Researcher: The target is a DUF98 domain-containing protein from Nitrosopumilales.

Target sequence: MSISKLDENDIFLKKILDAPLGQVVTVLGENLNCKICIDLIEQNTPKPGTKFERKIVVSADGLPIIRAIIKFDRNQLPDLVVNELLQKRSLVGTILNRYSILNDKKVISANFDKSGKIFYRVYEIQSHGKILFEIEEEIKLDHLDLIRKKYYL

Starting minibinder sequence: MRITIYFRKEPKDIVAIMVEDTETGEKRFVVAPNGSTDPDDALEVFDTEADLRRFLRENGQKDGKN

Modelled complex:
């Protein structure tokens, strides 16, 4: 992601985009006076022998802000991490923190849609040069604007 | 799984979390350290949402604006 192409004066959006994996919810909650909800919509393997896909939605006061598809290969992750992912009871960032797995975000692509109302990112979560997760992320900027006008602290 | 997080400015050290197992409808209500989204980090556990909200009012009303 190239932060230099975004409004540098929009500190809230910058905090969301720069948040470590799993900390976007904390950023939202610290800056908005409303409930933040995270839904794990589904987690499956689209075809046998392919990567798992975990779909999540993050909402503020019932309005979807972020949709993400998190892709992972169970053969490329520690067994303890895979076991936690398959239970579907913890967020990916929580699992990595629980097992002290240091990681970095590497943005592969970042684009606005034609209207400028949706920001798309594809990024990787890497540890020691190994790709742990590939994440396709959609941020609904119009919904974010509505929420922050009402709830921004 | 559905996680609902109730953030408060005061006290800054905690966050309130409700976790719902969407397959069973079972809910857990906890207070955890600030920055946590993991109900297993719970500092306090409550039987109901009402008890959680009471705890937040009692701990947030002493001299705060929240």
């Amino acid at each position: 992601m190239s932060i230099s192409k975004l409004d540098e004066n929009d500190i809230f959006l910058k905090k969301i985009l720069d948040a470590p994996l799993g900390q976007v919810v904390t950023v939202l909650g610290e800056n908005l006076n409303c409930k933040i909800c995270i839904d794990l919509i589904e987690q499956n393997t689209p075809k046998p022998g392919t990567k798992f896909e975990r779909k999540i939605v993050v909402s503020a006061d019932g309005l979807p802000i972020i949709r993400a598809i998190i892709k992972f290969d169970r053969n490329q992750l520690p067994d303890l991490v895979v076991n936690e992912l398959l239970q579907k009871r913890s967020l990916v960032g929580t699992i990595l923190n629980r097992y002290s797995i240091l990681n970095d975000k590497k943005v592969i692509s970042a684009n606005f849609d034609k209207s400028g109302k949706i920001f798309y990112r594809v990024y990787e979560i890497q540890s020691h040069g190994k790709i742990l997760f590939e994440i396709e992320e959609e941020i609904k900027l119009d919904h974010l604007d509505l929420i922050r006008k009402k709830y921004y602290l | 799984m559905r996680i609902t997080i109730y953030f408060r400015k005061e006290p800054k050290d905690i966050v309130a979390i409700m976790v719902e197992d969407t397959e069973t409808g079972e809910k857990r209500f906890v207070v955890a350290p600030n920055g946590s989204t993991d109900p297993d980090d719970a500092l306090e556990v409550f039987d109901t949402e009402a008890d959680l909200r009471r705890f937040l009012r009692e701990n947030g009303q002493k001299d705060g604006k929240n």

Modeller: Every target–binder complex here is a computed model, and the binding outcomes are predictions from those models, not measurements.

Researcher: The first mutant swaps two binder loop residues, N34L and K62R. N34 only grazes target E30, and K62 has no lasting contact with the target. How does it compare with the start?

Modeller: It ranks far higher and becomes the running best. L34 rests against target E30, while R62 makes no stable contact. Binder M1 gains target L91, and binder R53 no longer sits near the like charge of target K35. Leucine may suit the nonpolar stem of E30, but neither swap is isolated.

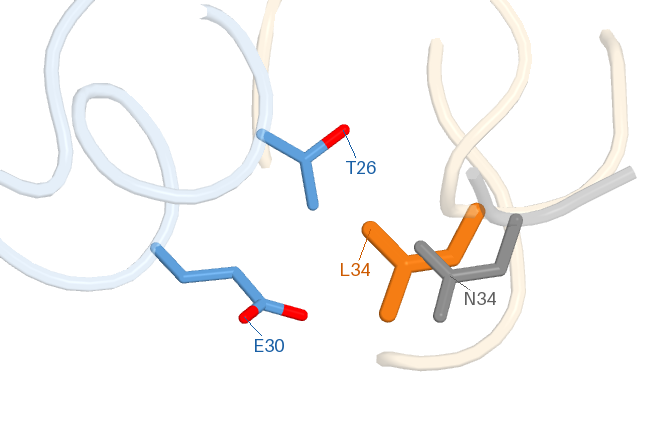
N34L beside target T26 and E30, with the old side chain gray, the new one orange and target residues blue. In every panel, a dashed line is a polar contact in that particular model; the discussion ignores those that don't recur across predictions.

Researcher: What about D41N, at a binder loop position that does not engage the target?

Modeller: It ranks lower. N41 also stays off the target, and binder L34 loses target E30. The aspartate's charge may help position the loop.

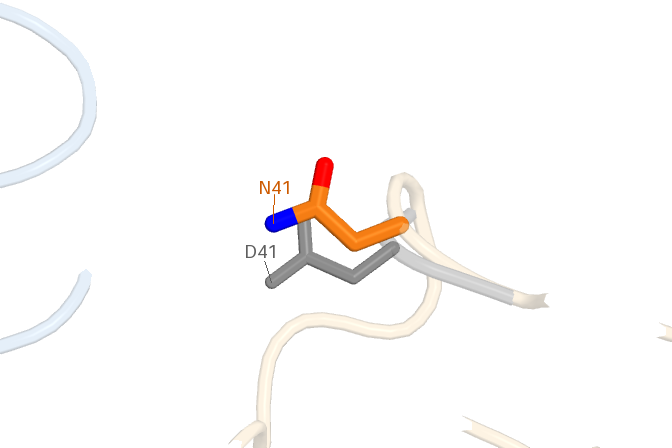
D41N, with no target residue close enough to draw.

Researcher: P39D replaces a nearby loop proline, also without a regular target contact.

Modeller: That is computed to be strongly unfavorable. D39 finds no partner, and binder M1 and L34 lose target L91 and E30, respectively. Proline restricts the backbone, so in this design it may hold the loop in a useful shape.

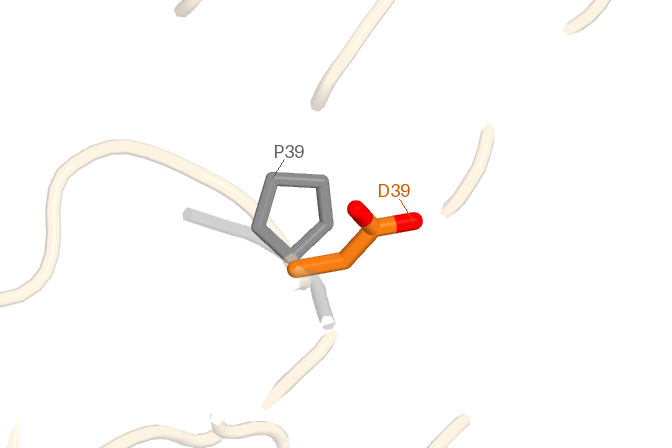
P39D, with no target residue within drawing range.

Researcher: And V19L? That valine is in the binder's second strand and has no consistent target contact.

Modeller: The mutant ranks far lower. L19 stays out of the interface, while binder T37 loses target V25. The larger side chain might alter internal packing in this background, though the contacts say little about so large a drop.

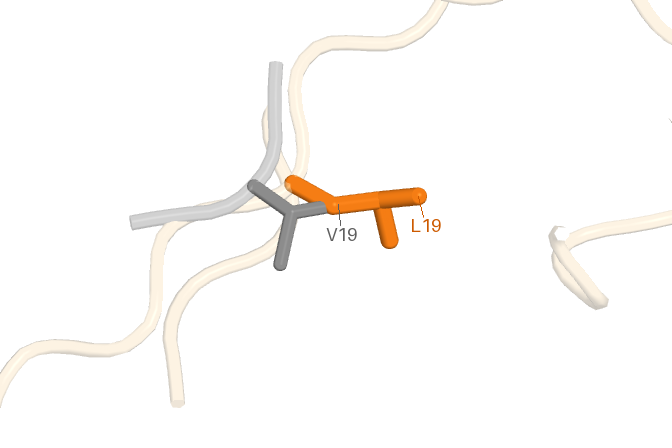
V19L, with no target residue near enough to show.

Researcher: Suppose V19L comes with the loop swaps K12P, L34A and T37D. Binder K12 and V19 are off the interface, L34 lies against target E30, and T37 touches target V25 and hydrogen-bonds to T94.

Modeller: The combination ranks far lower, and the binder cannot be placed reliably on the target. Trimming L34 and putting a charge beside nonpolar target V25 could both hurt, but V19L is already unfavorable alone, so the blame cannot be divided.

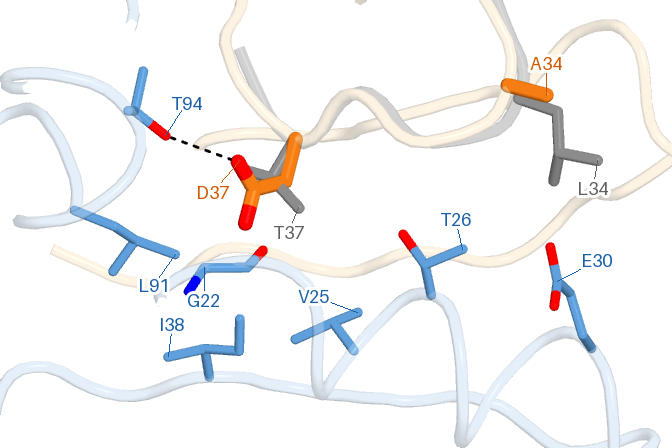
T37D and L34A, with target residues including V25, T26, E30, L91 and T94.

Researcher: How does M18I fare? It changes another second-strand residue that keeps clear of the target.

Modeller: It is computed to be favorable and joins N34L and K62R in the running best. I18 gains no target contact, so the interface does not explain this. Beta-branched isoleucine generally suits strands and may steady the fold.

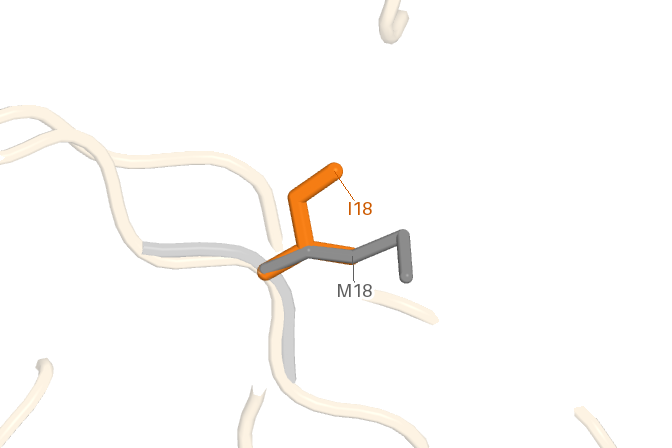
M18I, with no target residue in drawing range.

Researcher: Next are T4I, E10D, K27R and E44Y together. Binder T4, in the first strand, leans on target K35. The others, in a loop and the third and fourth strands, have no persistent target contacts.

Modeller: This mutant ranks far lower. I4 still meets target K35 and the other new residues remain unengaged, but a backbone hydrogen bond from binder G35 to target Q23 disappears. No single swap stands out as the cause.

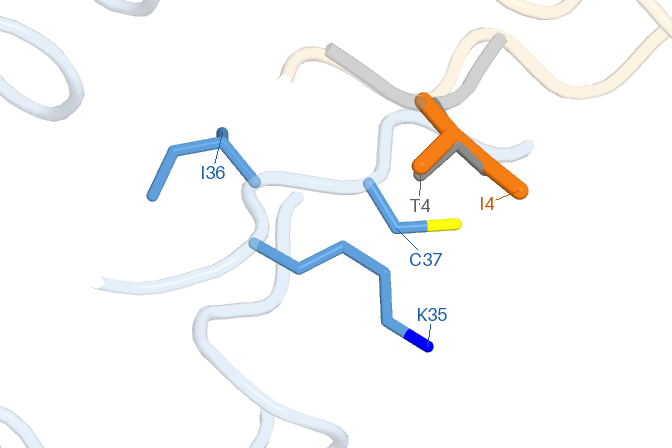
T4I alongside target K35, I36 and C37.

Researcher: Binder F7, in the loop after the first strand, nestles against target V25, T26, G29 and I36. What does F7E do?

Modeller: It is computed to be highly unfavorable. E7 merely brushes target G29 and N33. Binder I5 picks up target V25, and binder G35 shifts its hydrogen bond from target Q23 to T26. A charged glutamate probably cannot replace a ring that covers a largely nonpolar patch between helix and strand.

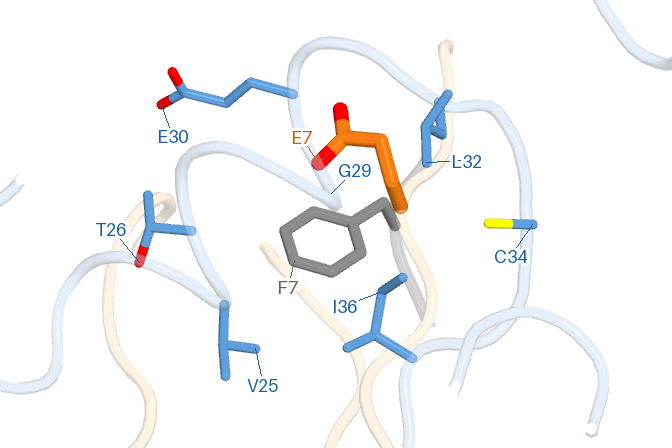
F7E among target residues including V25, T26, G29 and I36.

Researcher: K9H changes a binder loop lysine that only skims target N33.

Modeller: It ranks far below the running best. H9 makes a glancing contact with target L153, and binder G35 loses its hydrogen bond to target Q23. These modest changes do not readily explain the size of the loss.

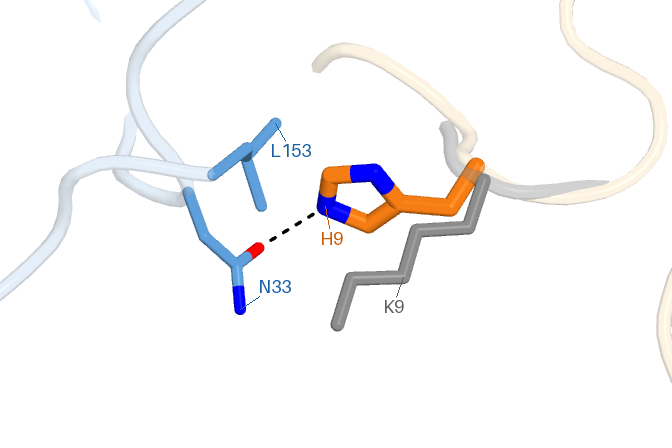
K9H with target N33 and L153.

Researcher: What happens with L52F, in the binder's helix, where the leucine has no sustained target contact?

Modeller: The mutant ranks higher, so L52F is carried forward. F52 also sits outside the interface. Binder I5 gains target V25, binder F7 and T37 lose it, and binder I3 stops packing against target I38. The ring may fill the binder's core better, since the contacts show no obvious gain.

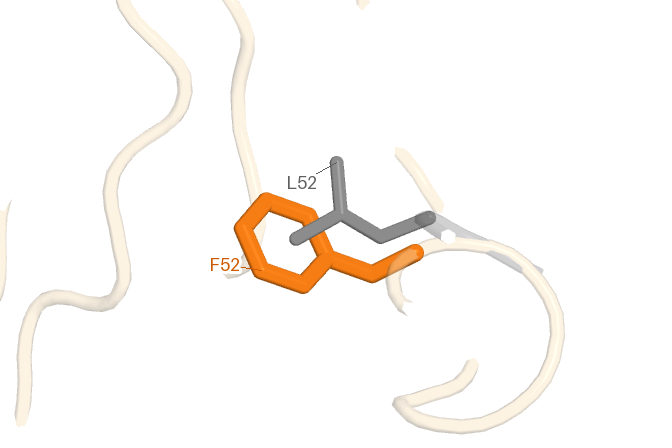
L52F, with no target residue close enough to appear.

Researcher: Binder loop residue D38 touches target T94 and forms a salt bridge with R98. What comes of D38P?

Modeller: The swap is computed to be unfavorable. P38 makes a backbone hydrogen bond to target T94, and binder F7 regains target V25, but the salt bridge is gone. Losing the charge pair, or constraining the loop here, may outweigh those gains.

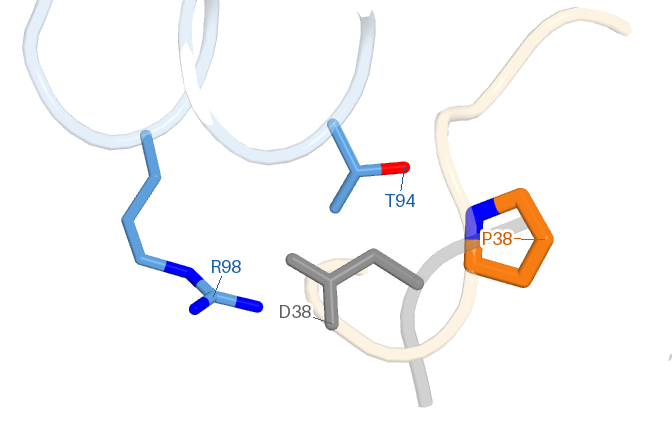
D38P next to target T94 and R98.

Researcher: Now take two loop swaps, F7V and D40Y. Binder F7 lies against target T26, G29 and I36, while binder D40 has a salt bridge to target R98.

Modeller: Together they rank far lower. V7 touches target G29 and E30, and Y40 rests on R98 without pairing charges. Binder I3 regains target I38, and binder K9 forms a salt bridge with target E30. Losing either the F7 ring or the D40 charge could be responsible.

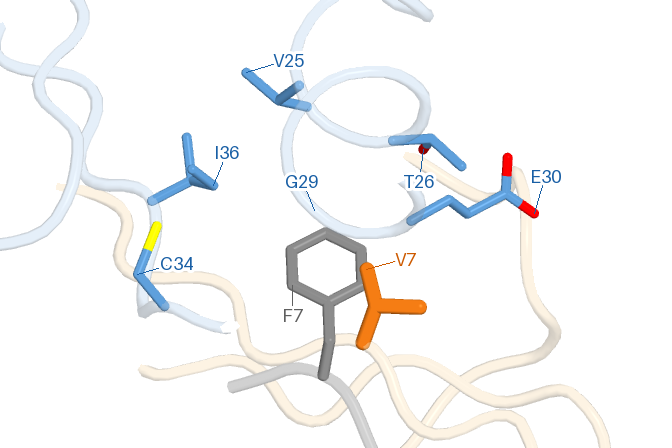
F7V amid target residues including T26, G29, E30 and I36.

Researcher: What does V19L do alone now that I18 and F52 are present? Binder V19 still has no regular target contact.

Modeller: It ranks about level with the running best and is not kept. L19 remains off the target, while binder I3 recovers its packing with target I38. The earlier penalty has vanished, which suggests that M18I, L52F or both help the fold accommodate leucine.

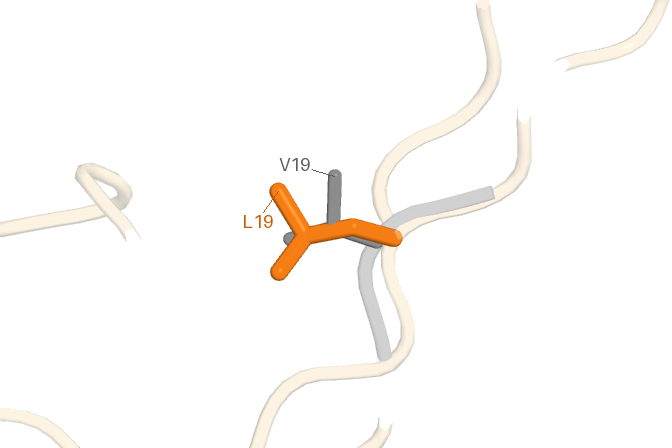
V19L, again with no target residue near enough to draw.

Researcher: Another mutant combines I5V, E10N, F29Y and L34P. First-strand I5 touches target V25 and bonds backbone to backbone with I36. Binder L34 now rests on target T26, while loop E10 and third-strand F29 are unengaged.

Modeller: The set is computed to be strongly unfavorable. V5 keeps the isoleucine's contacts, N10 and Y29 add none, and P34 lets go of the target. Binder I3 and T37 gain target I38 and V25, respectively. Losing the leucine's packing is a plausible cause, but it is not isolated.

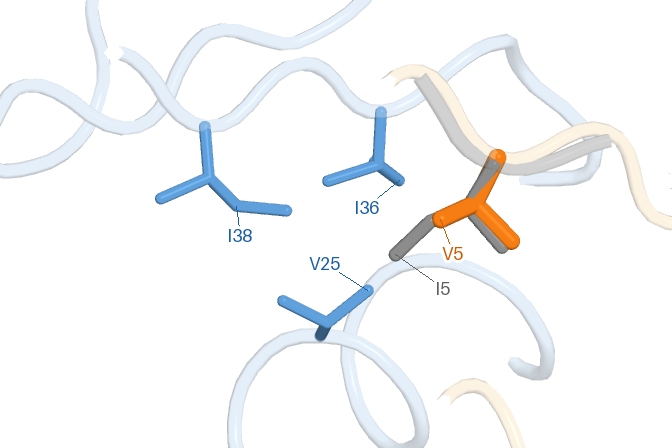
I5V near target V25, I36 and I38.

Researcher: In the binder's first strand, R2 lies across target C37 and D39, forming a salt bridge with D39. What about R2F?

Modeller: It ranks far lower, and no dependable binding arrangement emerges. Phenylalanine can neither pair charges nor hydrogen-bond with target D39, which may remove an anchor for the strand.

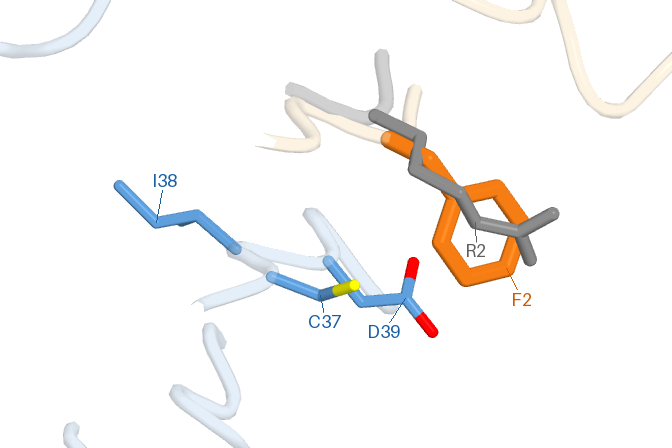
R2F opposite target C37, I38 and D39.

Researcher: And R2H with I3F? Besides those arginine contacts, this involves binder I3, which touches target L91 and pairs with the backbone of I38.

Modeller: This mutant also ranks far lower. H2 still meets target C37 and D39, with a hydrogen bond replacing the salt bridge. F3 keeps the backbone pairing and touches target I38 and L91. Binder T4, I5 and F7 gain packing, but M1 loses it with target L40, S90 and L91. Mostly neutral histidine may be a weaker partner for D39, or the new phenyl ring may displace M1.

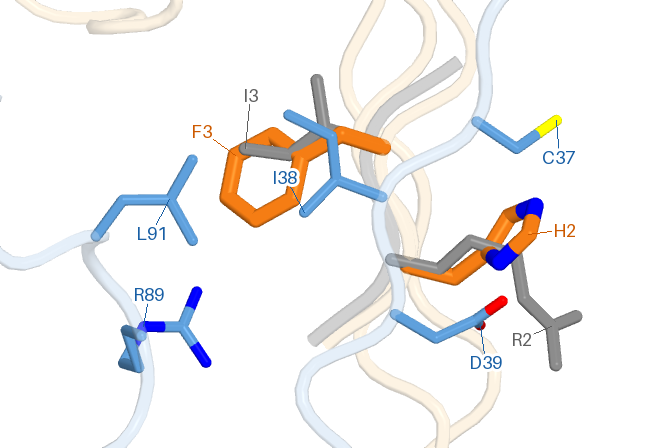
R2H and I3F with target C37, I38, D39, R89 and L91.

Researcher: Consider V19L, P39D, E44A and Q61F together. Binder V19 and E44 are in strands, P39 and Q61 in loops, and none holds a target contact.

Modeller: The combination ranks higher and becomes the running best. None of the new residues engages the target, but binder I3, F7 and L34 regain packing with target I38, V25 and E30, respectively. The benefit is presumably indirect and cannot be assigned to one swap. V19L and P39D each rank far lower alone in an earlier design, so their effects appear to depend on the surrounding sequence.

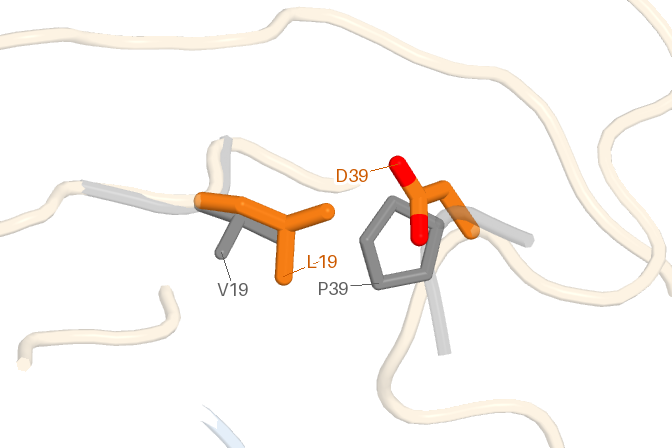
V19L and P39D, with no target residue close enough to include.

Researcher: Binder loop residue R62 now forms a salt bridge with target D61. What does R62S change?

Modeller: The ranking is essentially unchanged, and R62 stays. S62 has no lasting target contact, so this salt bridge seems to contribute little, perhaps because water competes for it.

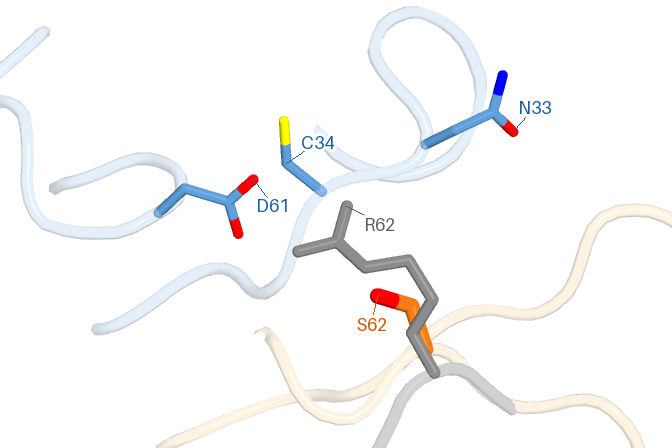
R62S near target N33, C34 and D61.

Researcher: Which design is best overall?

Modeller: The one carrying M18I, V19L, N34L, P39D, E44A, L52F, Q61F and K62R. It ranks far higher than the start, and its interface is predicted with confidence.

Final sequence: MRITIYFRKEPKDIVAIILEDTETGEKRFVVAPLGSTDDDDALAVFDTEADFRRFLRENGFRDGKN

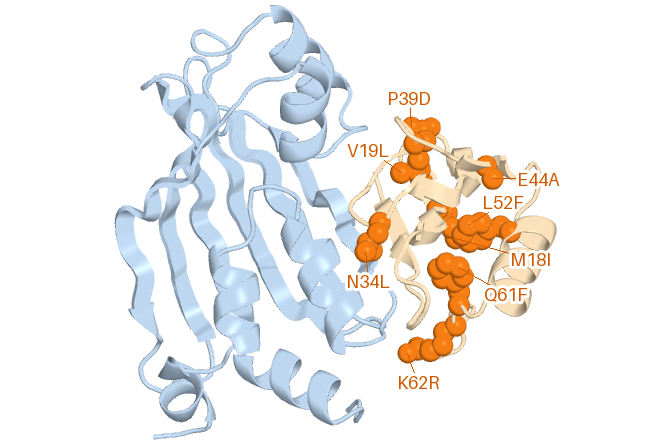
The final complex, with the target pale blue, the binder pale orange and side chains that differ from the start as orange spheres.

Researcher: What does this target want from a binder?

Modeller: The predictions favor a strand that pairs with the target's own, with binder M1, I3 and I5 bonding to the backbones of target L40, I38 and I36. Their nonpolar side chains cover target L40, L91, I38 and V25, while binder T4 and Y6 rest on target K35. Arginine is favored at binder position 2, opposite target D39, and a large hydrophobic ring at position 7, against target V25, T26, G29 and I36.

Along the binder's contacting loop, the favored design has leucine at 34 against target T26 and E30, threonine at 37 hydrogen-bonding to target T94, and aspartates at 38 and 40 near target T94 and R98. Of these, only position 38 is tested alone. Away from the target, the predictions favor isoleucine at 18 and phenylalanine at 52, possibly for supporting the fold.

They disfavor removing the positive charge at 2, making 7 acidic, or placing histidine at 9, proline at 38 or asparagine at 41. Swaps outside the interface can matter greatly, and their predicted effect may change with the rest of the sequence.